Mutating a nanobody against a human fibronectin type-III domain

The target, the fibronectin type-III domain of human fibronectin type 3 and ankyrin repeat domains protein 1: PPSKPHPPVVGKVTHHSIELYWDLEKKAKRQGPQEQWFRFSIEEEDPKMHTYGIIYTGYATKHVVEGLEPRTLYRFRLKVTSPSGECEYSPLVSVSTTREP

The starting binder, a nanobody of 119 residues: QVQLVESGGGLVQAGGSLRLSCAASGSISSENIMGWYRQAPGKQRELVAAIEGDGGTHYADSVKGRFTISRDNAKNTVYLQMNSLKPGDTAVYYCNLEQILRRRDYDYWGQGTQVTVSS

Here is the predicted structure of the unmutated complex.
Amino acid sequence: PPSKPHPPVVGKVTHHSIELYWDLEKKAKRQGPQEQWFRFSIEEEDPKMHTYGIIYTGYATKHVVEGLEPRTLYRFRLKVTSPSGECEYSPLVSVSTTREP
Amino acid sequence: QVQLVESGGGLVQAGGSLRLSCAASGSISSENIMGWYRQAPGKQRELVAAIEGDGGTHYADSVKGRFTISRDNAKNTVYLQMNSLKPGDTAVYYCNLEQILRRRDYDYWGQGTQVTVSS
């Protein structure tokens, strides 16, 4: 199973978007002689239900979350999935969008 | 429900080429990733190449420069052009589609196609 990942790092934030990146997790792929490729997912927490929705899945290490509301708090986590299907989750990161310009 | 049908595997001499195809049918969202994994006897399954709906590609280091992944979004078909094949590329190759529907991941696999590279 993969190691517990770090939370995604917050990049540029606007009133309707949040940039997240997790380049550090790419370096944790190699274990033993065979390269291990992780598939990454970004999940957003529903603040009322405390459930999670998947907003990105892929092999990139950056994603811009779009279509967000201004002055709104969002919480995200990173899920890493190994080629065998085993997965682990990061802690949440909290970030607020800015006010409209 | 998604179905994946692979074709194009076979036996080839080292240095040769093969082209794999995988056609996906069923309820396919625009937010999907298609790709190829392989598994040789006694080894773990490993990613070979993947292509996102926007055309972004990812390759294992062991195949970079030799394999090319492409897709036809209108047909929901992914292709793997495998050039300069080596005996170490011998494996069962599996087509994979992962998609997001209503904020959930769904993961689909083909039955696999054998690729054998003789020395």
């Amino acid at each position: 199973p993969p190691s517990k990942p770090h939370p995604p790092v917050v990049g540029k934030v606007t009133h309707h978007s949040i940039e997240l990146y997790w380049d550090l997790e790419k370096k944790a792929k190699r274990q033993g002689p065979q390269e291990q490729w992780f598939r990454f997912s970004i999940e957003e927490e529903d603040p009322k239900m405390h459930t999670y929705g998947i907003i990105y899945t892929g092999y990139a290490t950056k994603h811009v979350v779009e279509g967000l509301e201004p002055r709104t708090l969002y919480r995200f986590r990173l899920k890493v999935t190994s080629p065998s299907g085993e997965c682990e989750y990061s802690p949440l990161v909290s970030v607020s969008t800015t006010r409209e310009p | 429900q998604v179905q994946l049908v692979e074709s194009g595997g076979g036996l080839v001499q080292a240095g040769g080429s093969l082209r794999l195809s995988c056609a996906a049918s069923g309820s396919i969202s625009s937010e999907n990733i298609m790709g190829w994994y392989r598994q040789a006897p006694g080894k773990q399954r490993e990613l070979v190449a993947a292509i996102e709906g926007d055309g972004g590609t990812h390759y294992a280091d062991s195949v970079k420069g030799r394999f090319t992944i492409s897709r036809d979004n209108a047909k929901n078909t992914v292709y793997l052009q495998m050039n300069s094949l080596k005996p170490g590329d011998t494996a069962v190759y599996y087509c994979n589609l992962e998609q997001i529907l209503r904020r959930r991941d769904y993961d689909y696999w083909g039955q696999g196609t054998q690729v054998t590279v003789s020395s």

The site centers on target strands bearing Ile54, Tyr56 and Thr57, along with the charged Arg39, Glu44 and Lys79. Target loops add Trp37, Tyr59 and Pro83. Numbering runs sequentially along each chain and follows no antibody scheme.

All structures here are computed, so every effect on binding is a prediction, not a measurement. Each candidate is made from, and compared with, the best design so far, called the parent sequence.

Candidate 1. Binder Glu52, in CDR2, hydrogen-bonds to target Tyr56. What does E52Y do? Prediction: The candidate is predicted to bind much more weakly and is dropped. No reliable bound arrangement emerges, so its contacts are unknown. A bulky phenol probably cannot reproduce the hydrogen-bonding geometry of the carboxylate.

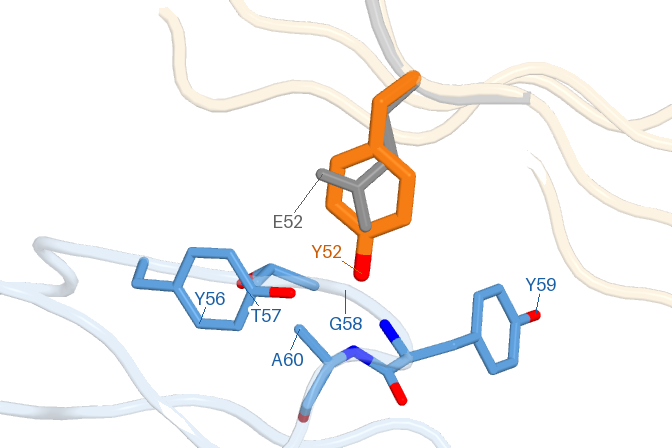
E52Y overlaid on the parent's pose near target Tyr56 and Tyr59, with the old side chain gray, the new one orange and target residues blue. The close-ups each come from a single predicted structure, whose polar contacts are dashed; the discussion ignores those that don't recur across predictions.

Candidate 2. Binder Arg102, in CDR3, makes no lasting contact with the target. How does R102H fare? Prediction: Computed binding is essentially unchanged, and the parent sequence stays. Histidine does not engage the target either, which likely explains why the change in shape and charge is tolerated.

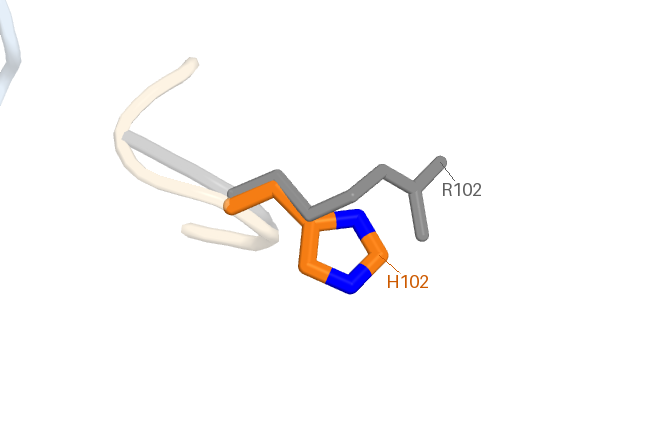
R102H, with no target residue near enough to draw.

Candidate 3. Binder Ile33, in CDR1, rests against target Gly58. What follows from I33V? Prediction: The mutation is computed to be favorable and enters the parent sequence. Val33 packs against target Tyr59. Elsewhere, binder Arg45 gains a hydrogen bond to the backbone of target Pro83, and binder Ile100 gains contact with target Thr57. Removing one carbon while keeping a branched hydrophobic side chain may let the surfaces settle together.

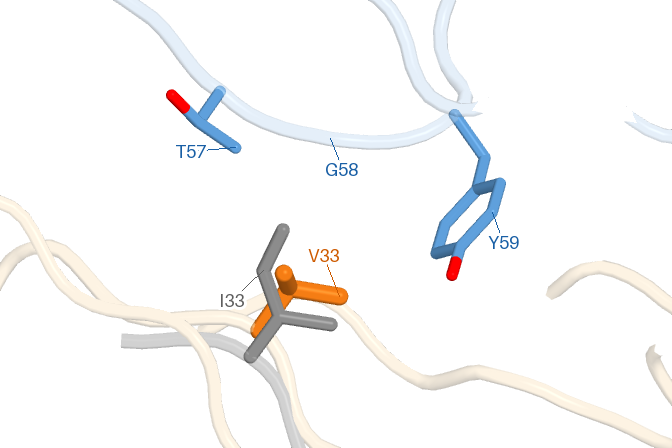
I33V beside target Thr57, Gly58 and Tyr59.

Candidate 4. Binder Ala50, in CDR2, packs against target Tyr59, while binder Asn96, in CDR3, grazes target Arg39 and Tyr59. What is the effect of A50S + N96F? Prediction: The pair is computed to be strongly unfavorable and is not kept. Ser50 still meets target Tyr59 and Phe96 only brushes it, but binder Glu52 loses a hydrogen bond that it makes to that residue's backbone in the parent. Either a hydroxyl against the ring or the added bulk nearby could be responsible.

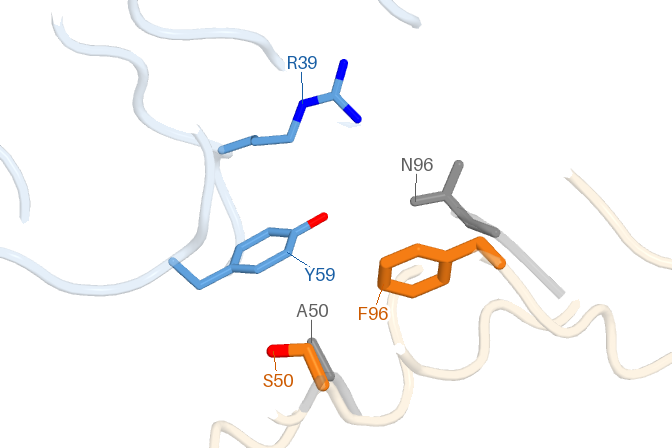
A50S + N96F near target Arg39 and Tyr59.

Candidate 5. Binder Val33 lies against target Tyr59, and the binder's own Tyr59, in CDR2, lightly touches target Trp37. How does V33I + Y59G compare? Prediction: This candidate is predicted to bind more weakly, so the parent sequence stands. Both positions keep their contacts, but binder Glu52 again loses its bond to the target backbone. Undoing the earlier mutation at position 33 plausibly contributes, and glycine may also loosen CDR2.

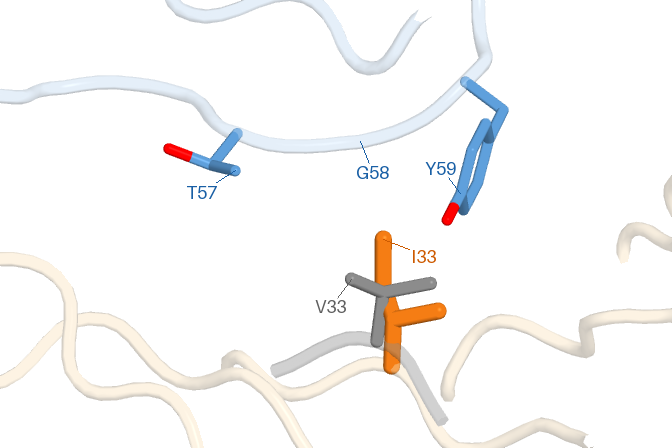
V33I beside target Thr57, Gly58 and Tyr59.

Candidate 6. Binder Arg104, in CDR3, only skims target Ile54. What happens with R104V? Prediction: Predicted binding stays about level, and Arg104 is retained. Valine makes no persistent target contact, suggesting that neither the glancing touch nor the positive charge is essential.

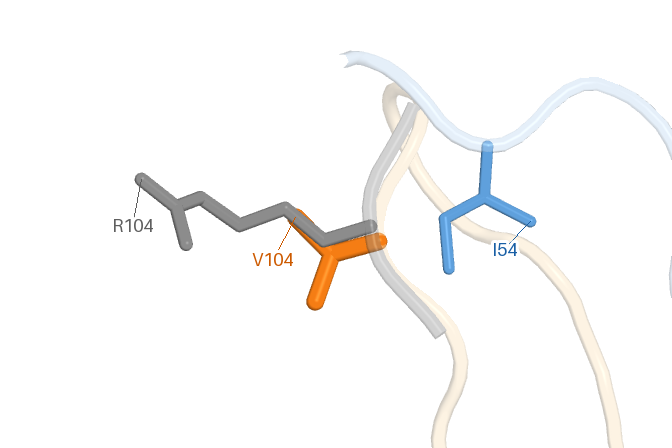
R104V near target Ile54.

Candidate 7. Binder Glu98, in CDR3, packs against target Arg39 and Thr57 and forms a salt bridge with that arginine. What does E98Y bring? Prediction: The mutation is computed to be highly unfavorable and is discarded. Tyrosine touches both residues without the salt bridge, and binder Arg45 loses its bond to target Pro83. Lost charge pairing may matter, but the change elsewhere suggests that the large ring shifts the fit.

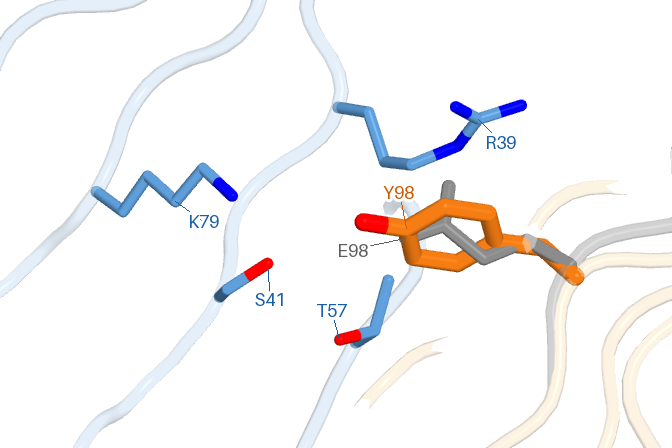
E98Y among target Arg39, Ser41, Thr57 and Lys79.

Candidate 8. Binder Asp105, in CDR3, contacts target Ile54 and forms a salt bridge with target Lys79. How does D105E affect binding? Prediction: The candidate is predicted to bind more tightly and becomes the parent sequence. Glu105 keeps both interactions, adds a salt bridge to target Arg39, and hydrogen-bonds to target Ser41 and Thr57. The extra methylene apparently brings the carboxylate within reach of this polar cluster. That seems to outweigh two losses: binder Glu98's contact with target Thr57 and binder Asp107's salt bridge with target Arg39.

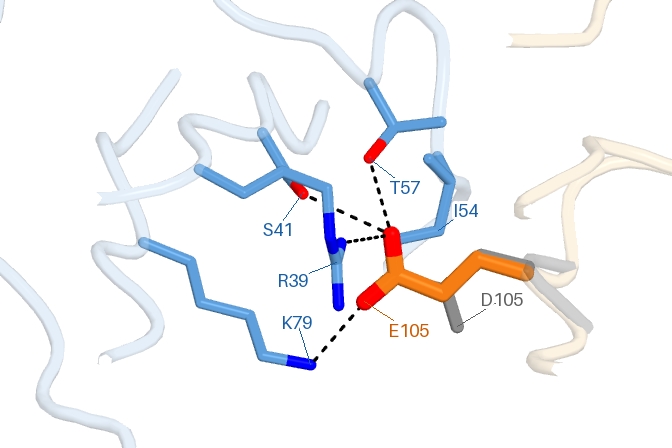
D105E among target Arg39, Ser41, Ile54, Thr57 and Lys79.

Candidate 9. Binder Val33 packs against target Tyr59, and binder Arg104 grazes target Ile54. What results from V33E + R104K? Prediction: The double mutant is predicted to bind far more weakly and is set aside. It cannot be placed on the target with confidence. A charge at a hydrophobic contact seems a likelier cause than the conservative lysine, although neither mutation is tested alone.

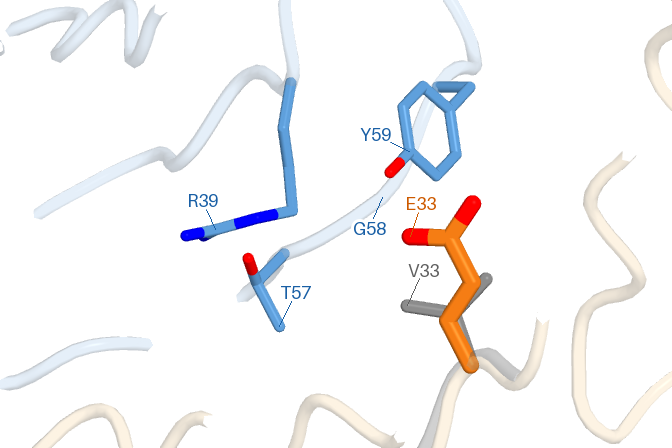
V33E overlaid on the parent's pose near target Arg39, Thr57, Gly58 and Tyr59.

Candidate 10. Binder Glu52 hydrogen-bonds to target Tyr56 and the backbone of target Tyr59. What does E52D do? Prediction: The change is computed to be strongly unfavorable, so Glu52 stays. The modeled complex is too uncertain to assign contacts. Aspartate keeps the charge but is one methylene shorter, which suggests that these hydrogen bonds depend on reach.

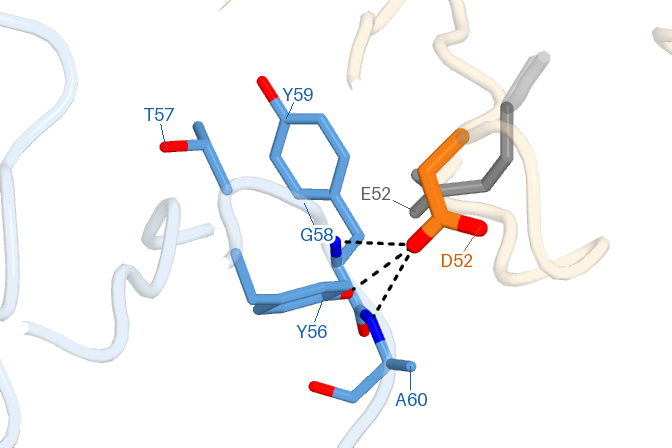
E52D near target Tyr56, Tyr59 and Ala60.

Candidate 11. Binder Gly53, in CDR2, has no consistent partner on the target. How does G53S fare? Prediction: The mutation is computed to be roughly neutral and is not carried forward. Serine finds no partner either, and there appears to be room for its small side chain.

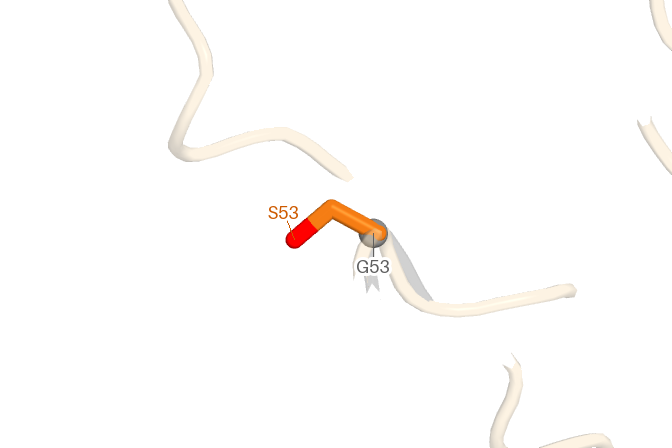
G53S, with no target residue close enough to show.

Candidate 12. Binder Arg104 makes marginal contact with target Ile54. What is the effect of R104D? Prediction: The candidate is predicted to bind more weakly, leaving the parent sequence in place. Asp104 still brushes Ile54. Binder Glu98 regains contact with target Thr57, while binder Arg45 loses its bond to target Pro83. Since valine is tolerated, losing the positive charge is an insufficient explanation; a short polar side chain may instead alter the loop's shape.

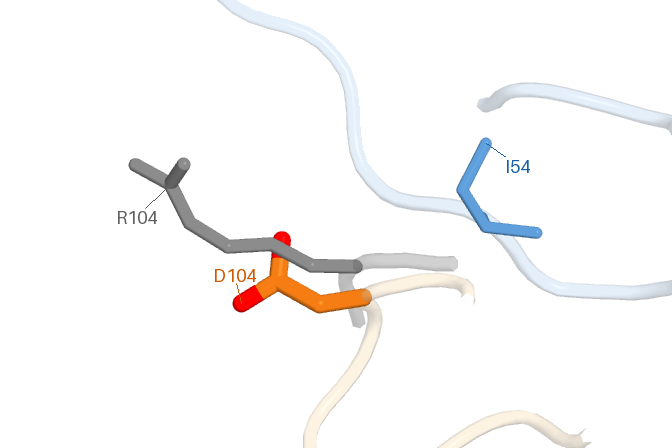
R104D near target Ile54.

Candidate 13. Binder Glu52 bonds to target Tyr56 and Tyr59. Binder Arg103, in CDR3, forms a salt bridge with target Glu44, lies against target Gly53 and shares a backbone-to-backbone hydrogen bond with target Ile54. What follows from E52D + R103G? Prediction: The combination is computed to be very unfavorable and is dropped. It yields no dependable bound structure. E52D alone already carries a large predicted penalty, so the role of glycine cannot be judged.

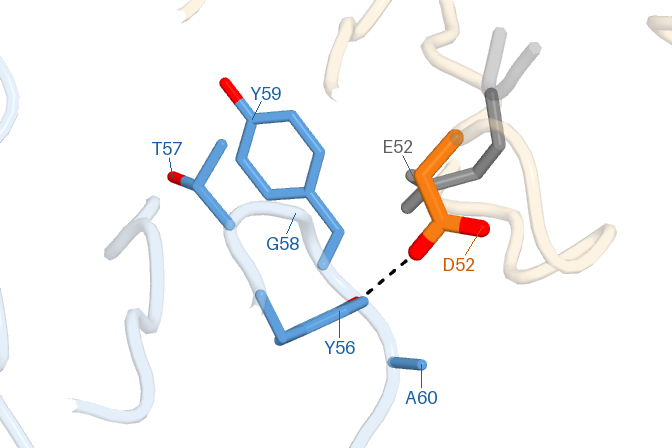
E52D beside the target segment from Tyr56 to Ala60.

Candidate 14. Binder Arg103 engages target Glu44, Gly53 and Ile54. What happens with R103P? Prediction: This candidate is predicted to bind much more weakly and is not kept. Its position on the target is uncertain. Proline lacks both a positive charge and a backbone NH, and it restricts the loop, so it probably disrupts the salt bridge and backbone pairing together.

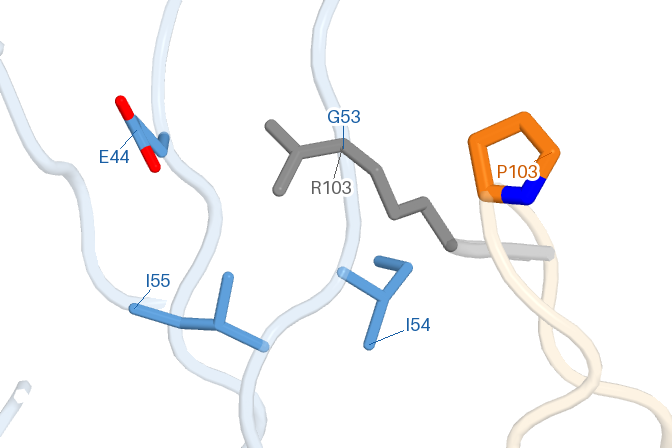
R103P overlaid on the parent's pose near target Glu44, Gly53, Ile54 and Ile55.

Candidate 15. Binder Arg104 sits at the fringe of the interface, just touching target Ile54. How does R104N compare? Prediction: The mutation is computed to be unfavorable, and arginine remains. Asn104 keeps the light touch, and binder Glu98 gains contact with target Thr57. These contacts do not explain the result, though its resemblance to R104D fits an effect on loop shape.

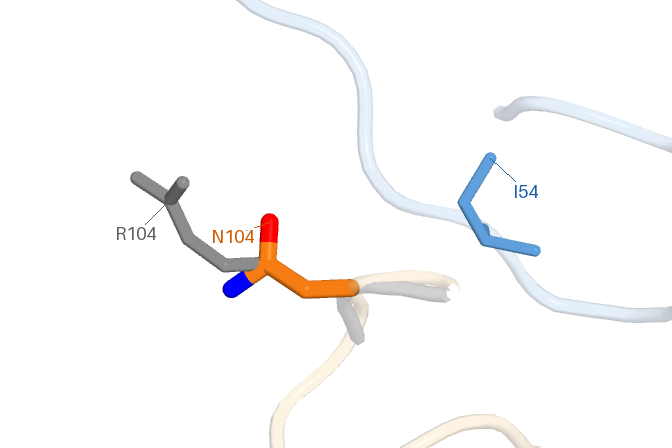
R104N near target Ile54.

Candidate 16. Binder Arg103 pairs its charge with target Glu44 while lying along target Gly53 and Ile54. What does R103H do? Prediction: The mutant is predicted to bind far more weakly, so the parent sequence stands. His103 preserves the packing and backbone bond but not the salt bridge. Binder Glu52 gains a bond to the backbone of target Ala60, and binder Arg45 loses its bond to target Pro83. Shorter and mostly neutral, histidine is probably a poor partner for Glu44.

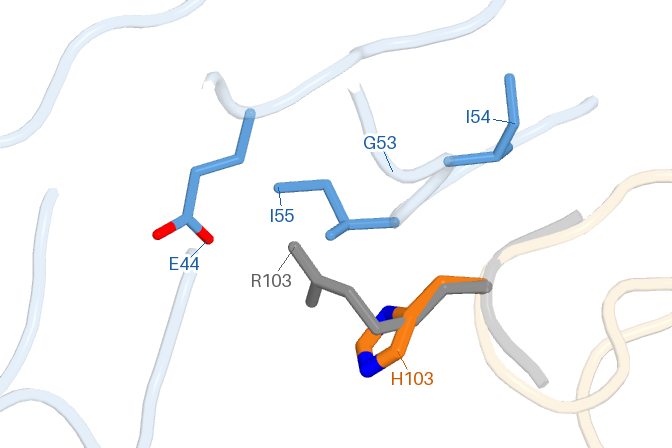
R103H near target Glu44, Gly53, Ile54 and Ile55.

Candidate 17. In CDR3, binder Glu98 packs against target Arg39 and forms a salt bridge with it, while binder Leu101 has no stable target contact. What results from E98V + L101V? Prediction: The candidate is predicted to bind more tightly, and both mutations are kept. Val98 packs against target Arg39 and Thr57, and Val101 remains unengaged. Binder Asp107 recovers its salt bridge with Arg39, while binder Ile100 loses contact with target Ile55. Compact valine may fit where tyrosine does not, with binder Glu105 and Asp107 satisfying the arginine's charge. Neither mutation is isolated, so the credit belongs to the pair.

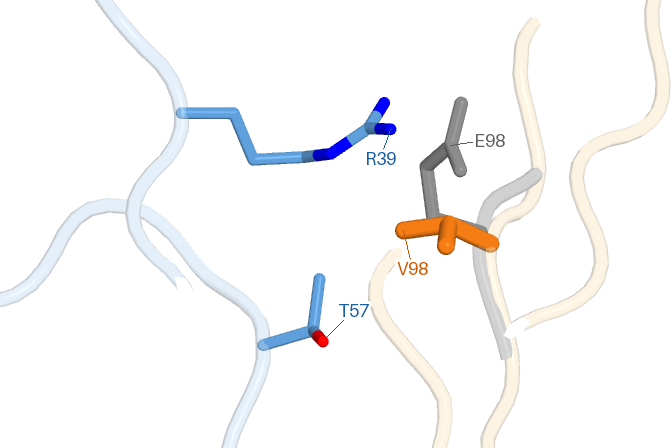
E98V beside target Arg39 and Thr57.

The best design overall carries I33V + E98V + L101V + D105E and is predicted to bind much more tightly than the starting nanobody, with a confidently modeled interface.

Its sequence: QVQLVESGGGLVQAGGSLRLSCAASGSISSENVMGWYRQAPGKQRELVAAIEGDGGTHYADSVKGRFTISRDNAKNTVYLQMNSLKPGDTAVYYCNLVQIVRRREYDYWGQGTQVTVSS

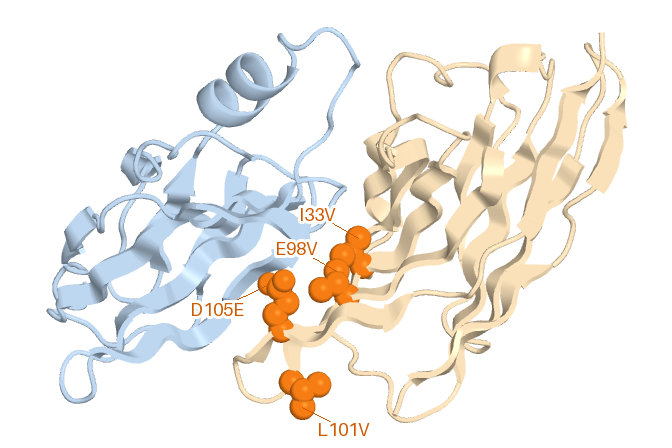
The final complex, with the target pale blue, the binder pale orange and side chains that differ from the start as orange spheres.

Against this target, the predictions favor charged side chains with enough reach. Binder Glu52 bonds to target Tyr56 and the Tyr59 backbone, and binder Arg103 reaches target Glu44 while pairing its backbone with target Ile54. Binder Glu105 spans target Arg39, Ser41, Thr57 and Lys79, with binder Asp107 also meeting Arg39.

Around these polar anchors, they favor compact hydrophobic packing: binder Val33 and Ala50 against target Tyr59, and binder Val98 against target Arg39 and Thr57, although the support for Ala50 and Val98 comes from paired mutations. Binder Tyr37, Arg45, Leu47, His58, Asp61 and Ile100 also contact the target but are never varied.

The predictions argue against shortening Glu52, placing tyrosine at binder position 52 or 98, replacing Arg103 with histidine or proline, and, less certainly, putting a negative charge at position 33. Away from the contacts, binder positions 53 and 102 tolerate the mutations tried without gain. Position 104 accepts arginine or valine, but aspartate and asparagine are best avoided there.